Side-chain substitutions in a nanobody against a pyridoxamine 5'-phosphate oxidase family protein

The target is a pyridoxamine 5'-phosphate oxidase family protein. Its site combines helices, strands and loops into a largely hydrophobic surface with several charged residues. The binder is a 118-residue nanobody, and both chains are numbered sequentially, without an antibody scheme. All structures and changes in binding are computed, not measured in the laboratory.

Target sequence: MALEGAERIDEFISEAKVFFLATVDGDKPKNRPLGFHLLKDGKIYFGVGNFKDVYKQMEANPYVEIVALVETDFLRYYGKAVFEETYDMADAIVAGNEFLQGIYNDETGFKLAIFHLEEATAEIRDITGKINESYNF

Starting nanobody: ELQLVESGGGLVQAGGSLTVSCAASGRTLGIDFMGWSRQAPGKERELVAVINRDGRAFYADTVKGRFTISRDNAKNTLYLQMNSLKPEDTAMYYCAALDEIRGLGVYWGQGTQVTVSG

The predicted pose of the binder on its target:
């Protein structure tokens, strides 16, 4: 079921602690480490600041890949990034911490852009590259 | 792990000035936003100021025009210059950093006490 696959992916990312988000910048790949993820209602949510180059790249081309490593096993989680339309989830996350509120607000003009993947595939592979687990969303 | 250590707090007369500092050590790579919050006895912690890597600073209304935040990226040190201090500025001042690589975690220092008399 989609919830069980999402839970497994979220658990894998939590164990890895850091994941890497690959994006397309024109015809060139770009990649950076990130750490925020939140499992909610069977979807895994991620966030980037709307002022970052990664956000602009994803607006221009929404196809992304997330890679995470736990010892010798690795996750490949790829699909179409879909940003929330209303910032409701971002606001809820920000409301929990006055320091985040000082960063993400109308005065600064910085917003936390929350996204999840649709049309997505996840594969957990071992050191030989063999797919040991696979999920579609 | 990222560690933040504040210093420079103390007792100062109303109208006076004081600079507090925060030394960051450990995993400092990828830290974009740093800042200061404060907590007076019996009150909730409140934002004072934030600054990004490029030096763009934002302030709470209660300190605008009196406080200046700055950072020295080469030394991994954050500063808060506090001028025209008022008794209402009395608080424990905490350094903070946003670690986007570690899940939007906000790291806090131990705090340094600022007491404004008179």
């Amino acid at each position: 079921m989609a919830l069980e696959g999402a839970e497994r992916i979220d658990e894998f990312i939590s164990e890895a602690k850091v994941f890497f988000l690959a994006t397309v910048d024109g015809d060139k790949p770009k990649n950076r480490p990130l750490g925020f993820h939140l499992l909610k209602d069977g979807k895994i949510y991620f966030g980037v600041g709307n002022f970052k180059d990664v956000y602009k790249q994803m607006e221009a081309n929404p196809y992304v890949e997330i890679v995470a490593l736990v010892e010798t096993d690795f996750l490949r989680y790829y699909g179409k990034a879909v940003f929330e339309e209303t910032y409701d989830m971002a606001d809820a996350i920000v409301a929990g911490n006055e320091f985040l509120q000082g960063i993400y607000n109308d005065e600064t003009g910085f917003k936390l852009a929350i996204f999840h993947l649709e049309e997505a595939t996840a594969e957990i592979r071992d050191i030989t590259g063999k797919i040991n687990e696979s999920y579609n969303f | 792990e990222l560690q933040l250590v504040e210093s420079g707090g103390g007792l100062v007369q109303a109208g006076g000035s004081l600079t507090v500092s925060c030394a960051a050590s450990g995993r400092t790579l990828g830290i974009d936003f740093m800042g200061w919050s404060r907590q007076a006895p019996g009150k909730e912690r409140e934002l004072v100021a934030v600054i990004n890597r490029d030096g763009r600073a934002f302030y709470a209304d209660t300190v605008k025009g009196r406080f200046t935040i700055s950072r020295d990226n080469a030394k991994n040190t954050l500063y808060l210059q506090m001028n025209s201090l008022k008794p209402e500025d009395t608080a424990m001042y905490y350094c903070a950093a946003l670690d986007e690589i570690r899940g939007l975690g906000v790291y806090w220092g131990q705090g340094t006490q600022v007491t404004v008399s008179g």

Initially, CDR3 lies against target Pro33, Gly35, Phe36 and Leu100, while the nanobody's framework meets target Glu98 and Phe99. Binder Phe33 in CDR1 and Phe58 in CDR2 both rest on target Phe110. Each step alters the working design, the best so far, and is compared with it.

Should F58L+R102H be adopted, the target is predicted to be held much more weakly. Binder Leu58 touches target Glu107, giving up the phenylalanine's contacts with Thr108 and Phe110, while residue 102 in CDR3 stays peripheral. Binder Glu100 also loses its backbone hydrogen bond to target Gly35. Lost aromatic packing is a plausible cause, though the substitutions are not separated.

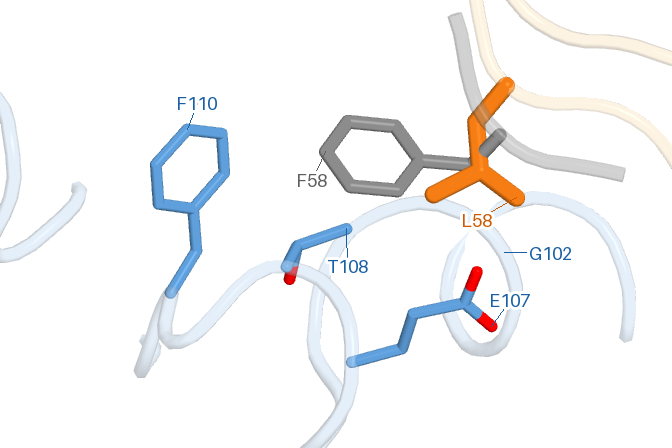
F58L, with the old side chain gray, the new one orange, and target Glu107, Thr108 and Phe110 blue. In every panel, a dashed line is a polar contact in that particular model; the text counts only contacts that most of the models share.

In the I101F+L104H variant, the binder's modelled hold is weaker. In CDR3, Phe101 keeps target Pro33 but loses Val18 and the backbone bond to Gly35, and His104 keeps target Phe36 but loses Leu112. A bulkier ring may displace the backbone, and polar histidine may suit these hydrophobic neighbours poorly.

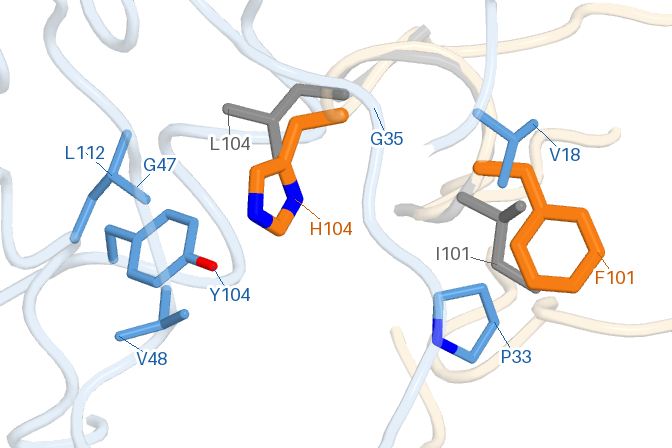
I101F+L104H beside target Val18, Pro33, Gly35 and Leu112.

Grafting D32Y+V50L+R102G onto the working design loosens its predicted grip. In CDR1, Tyr32 lies against target Phe51 and Lys52 but cannot form the aspartate's salt bridge to that lysine. In CDR2, residue 50 moves from target Phe99 and Gly102 to Ile103, and binder residue 102 loses a faint contact with target Lys17. The new packing may not repay the lost charge pair.

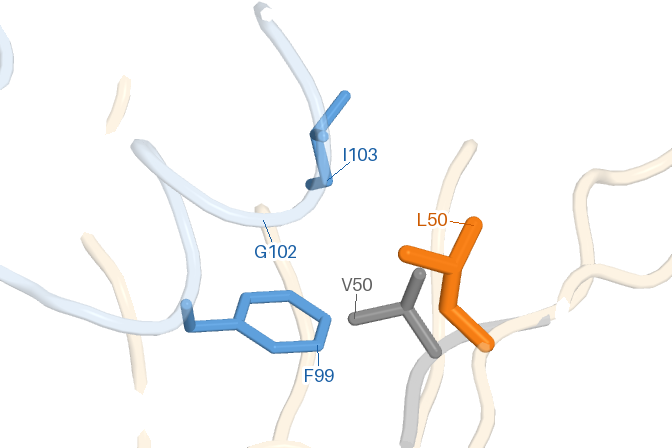
V50L beside target Phe99, Gly102 and Ile103.

Should L98N be adopted, the target is expected to be held more tightly, and this substitution is carried forward. In CDR3, Leu98 presses against target Leu100 and Ile103, whereas the smaller, polar asparagine only brushes these residues, Phe99 and Tyr104. The lighter contacts do not explain the gain.

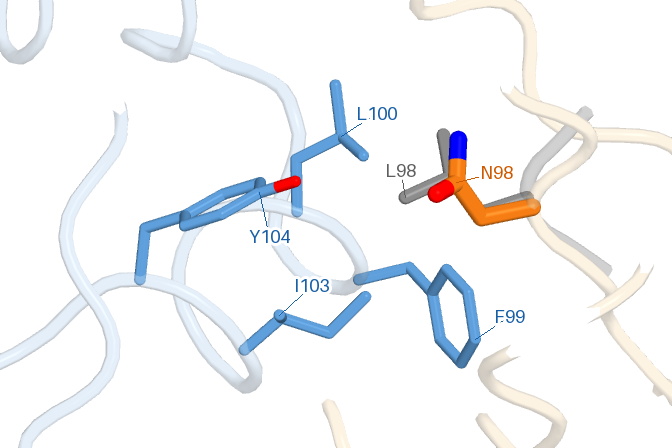
L98N among target Phe99, Leu100, Ile103 and Tyr104.

In the D32S+A97S+V106Y variant, the computed hold is much weaker. The binder cannot be placed reliably, so its new contacts are unknown. Beforehand, binder Asp32 pairs with target Lys52, while in CDR3 Ala97 grazes target Phe99 and Val106 sits against target Phe99 and Leu100. Loss of the charge or crowding by tyrosine could contribute.

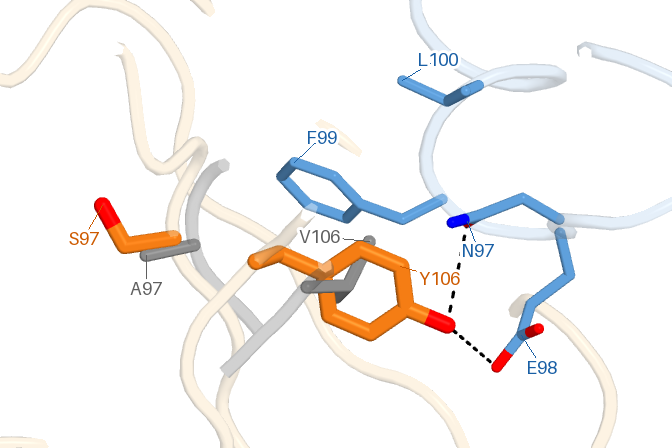
A97S+V106Y with target Asn97, Glu98, Phe99 and Leu100.

Adding N52I+A96R+R102L greatly loosens the modelled grip, and the binder shifts. Binder residues 52 and 102, previously marginal, now reach target Phe51 and the Phe36, Ile93 and Leu112 patch, respectively. Binder Arg96 retains the alanine's contact with target Phe99 and pairs with Glu98, but framework Ser37 loses its hydrogen bond to that glutamate, and binder Phe33 leaves target Phe110. New contacts apparently need not compensate for disturbing established ones.

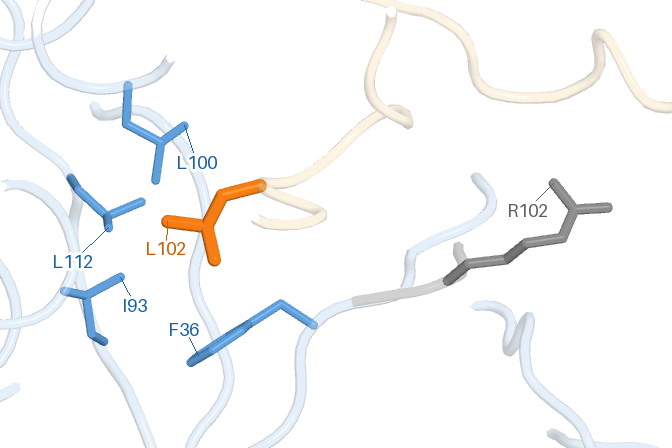
R102L near target Phe36, Ile93 and Leu112, with the old binder laid onto the new pose.

Should F58N+G103D+V106T be adopted, a much weaker hold is predicted. Binder Asn58 only skims the loop around target Thr108, without the ring's contact with Phe110. Binder Asp103, like the glycine, scarcely meets target Gly35 and Phe36, and binder Thr106 exchanges packing against target Leu100 for a hydrogen bond to Asn97. Polar groups may be poor replacements for this hydrophobic contact.

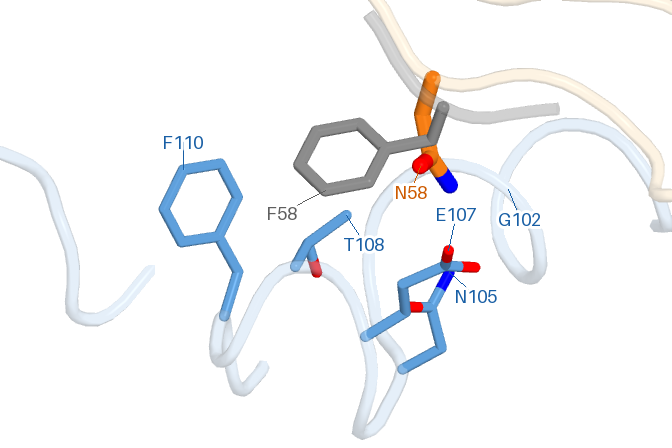
F58N beside target Asn105, Glu107, Thr108 and Phe110.

In the L29F+E100D variant, the predicted hold is stronger, and both substitutions join the working design. Residue 29 in CDR1 has no stable target contact in either form. Binder Asp100 preserves the glutamate's salt bridge to target Lys52 and backbone bond to Gly35, and adds packing against Leu34. The shorter acid may fit more closely, although its effect is not isolated.

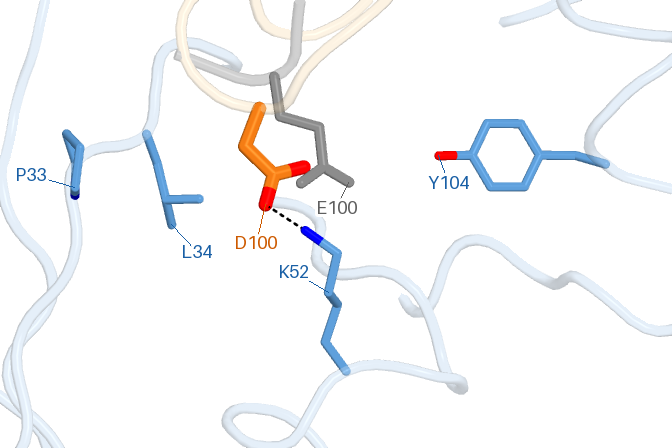
E100D beside target Pro33, Leu34 and Lys52.

Grafting F58W onto the working design loosens its computed grip. Tryptophan retains target Thr108 and Phe110 and adds Glu107, but binder Asp100 loses its contact with target Leu34. This single substitution suggests that aromatic character is insufficient here, and that ring size or shape also matters.

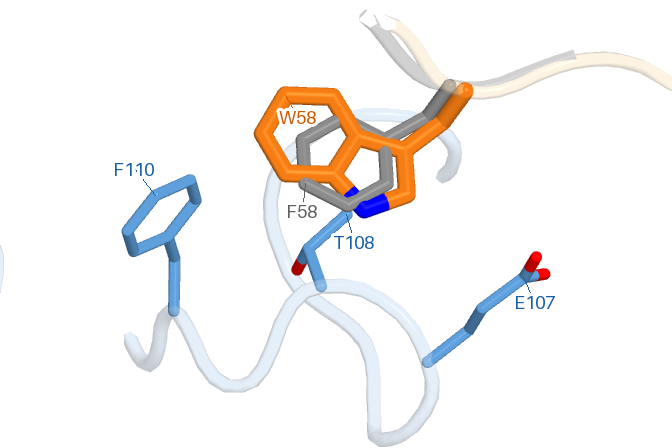
F58W against target Glu107, Thr108 and Phe110.

Should A96D+D100W be adopted, the target is expected to be held far more weakly. No dependable arrangement of the complex emerges. The pair puts a charge where binder Ala96 meets target Phe99, and replaces the acid paired with target Lys52 by a large neutral ring. Either change could be disruptive.

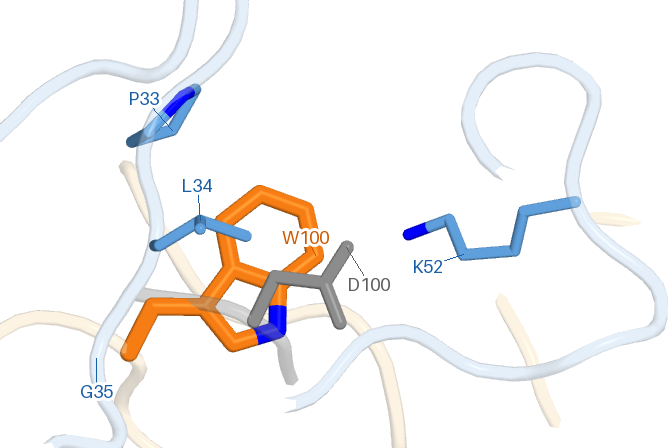
D100W with target Pro33, Leu34, Gly35 and Lys52.

In the I101Y+V106P variant, the modelled hold is much weaker. Binder Tyr101 keeps the isoleucine's contacts with target Val18 and Pro33, while binder Pro106 keeps target Phe99 but loses Leu100. Elsewhere, binder Phe58 leaves target Phe110, and some framework packing disappears. Proline's restricted backbone may reshape CDR3, though tyrosine's bulk could also contribute.

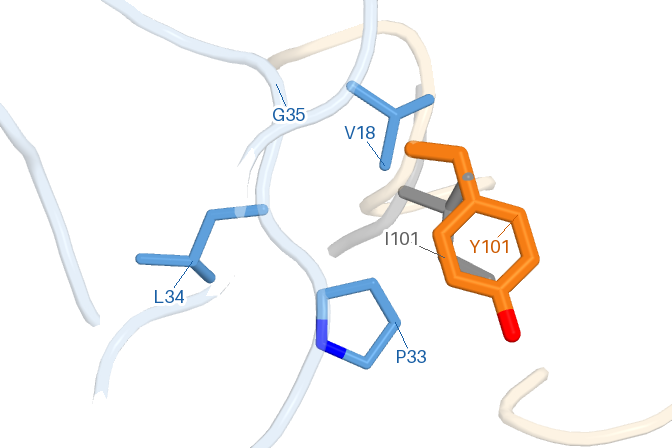
I101Y beside target Val18, Pro33, Leu34 and Gly35.

Introducing N52D+F58E greatly loosens the predicted grip. In CDR2, Asp52 loses a light contact with target Phe110, and Glu58 abandons target Thr108 and Phe110 to sit near Glu107. The salt bridge from framework Lys64 to that target glutamate also disappears. Repulsion between acids probably compounds the loss of the ring.

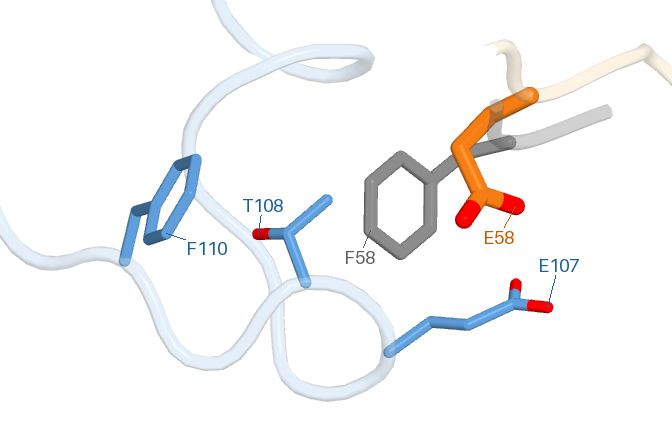
F58E near target Glu107, Thr108 and Phe110.

Should R56K+G103Q be adopted, the target is predicted to be held about equally tightly, so the pair is not retained. Binder Lys56 loses the arginine's faint contacts with target Thr108 and Phe110. Unlike glycine, binder Gln103 nestles against target Leu34 and Phe36 and hydrogen bonds to the backbones of Phe36 and Gly47. Binder Asp100, however, loses target Leu34 and Gly35, so gains and losses may cancel.

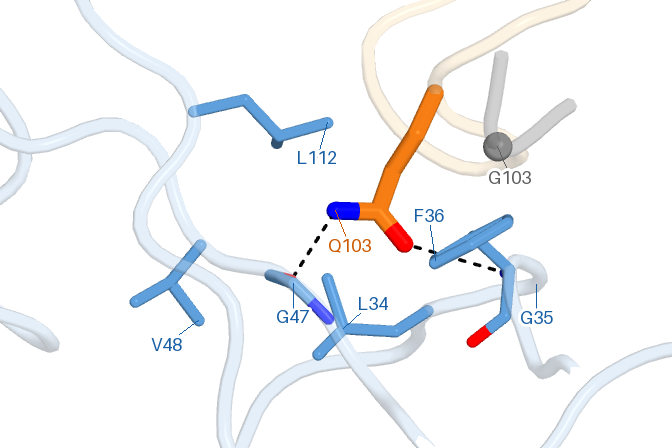
G103Q among target Leu34, Gly35, Phe36 and Gly47.

In the G103P+L104F+G105K variant, the computed hold is stronger, and all three CDR3 substitutions are kept. Binder Phe104 retains the leucine's contacts with target Phe36 and Leu112 and extends to Ala90, Ile93, Val94 and Ile114. Binder Pro103 gains target Leu112, while residue 105 still has no lasting contact. Better filling of a hydrophobic pocket between helix and strand is a likely contributor, and proline may steady the loop, but neither is tested alone.

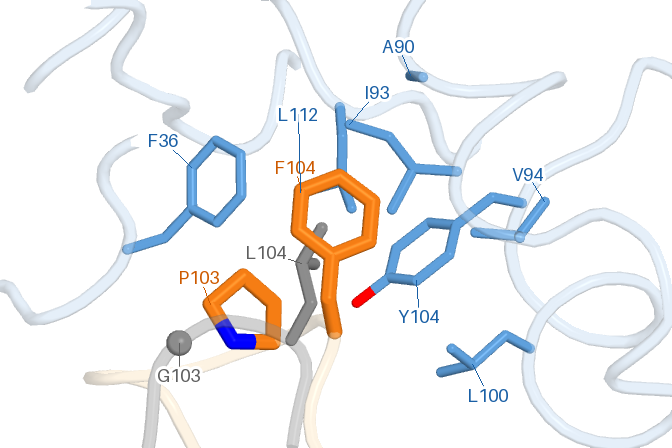
G103P+L104F among target Phe36, Ala90, Ile93, Val94 and Leu112.

Grafting D32W+N98K onto the working design greatly loosens its predicted grip. Binder Trp32 rests on target Phe51 and forfeits the salt bridge to Lys52. Binder Asn98 by now lies against target Phe99 and hydrogen bonds to Tyr104, whereas lysine lies along target Leu100, Ile103 and Tyr104 without that bond. Lost polar pairing and a charge in hydrophobic surroundings may both be costly.

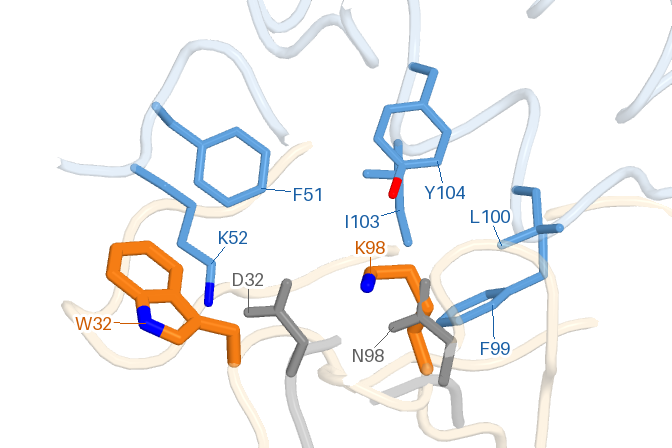
D32W+N98K with target Phe51, Lys52, Phe99, Ile103 and Tyr104.

The best design overall carries L29F+L98N+E100D+G103P+L104F+G105K. It is predicted to bind far better than the starting nanobody, and its interface is modelled with confidence.

Final nanobody: ELQLVESGGGLVQAGGSLTVSCAASGRTFGIDFMGWSRQAPGKERELVAVINRDGRAFYADTVKGRFTISRDNAKNTLYLQMNSLKPEDTAMYYCAANDDIRPFKVYWGQGTQVTVSG

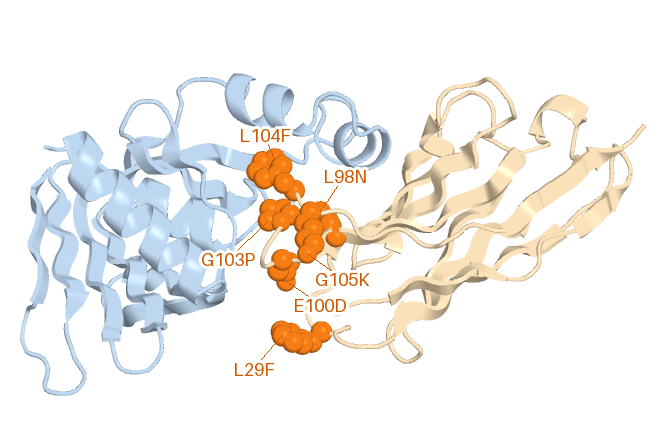
The final complex, with the target pale blue, the binder pale orange, and side chains that differ from the start as orange spheres.

The predictions favor a binder whose CDR3 covers the target's hydrophobic surface, with phenylalanine at 104 in the pocket beside target Phe36, proline at 103, and isoleucine at 101 bonding through its backbone to target Gly35. Around target Phe99, they favor compact binder residues: Ala96, Val106 and a neutral, polar Asn98. Binder Phe33 and Phe58 supply aromatic packing against target Phe110, aspartates at binder positions 32 and 100 pair with target Lys52, and framework Ser37 and Arg45 engage target Glu98.

The predictions disfavor replacing binder Phe58, even with tryptophan. On the less direct evidence of combined substitutions, they also argue against removing the acids beside target Lys52, placing an acid near target Glu107, putting a charge at binder position 96 or 98, introducing a ring at 101, or replacing Val106.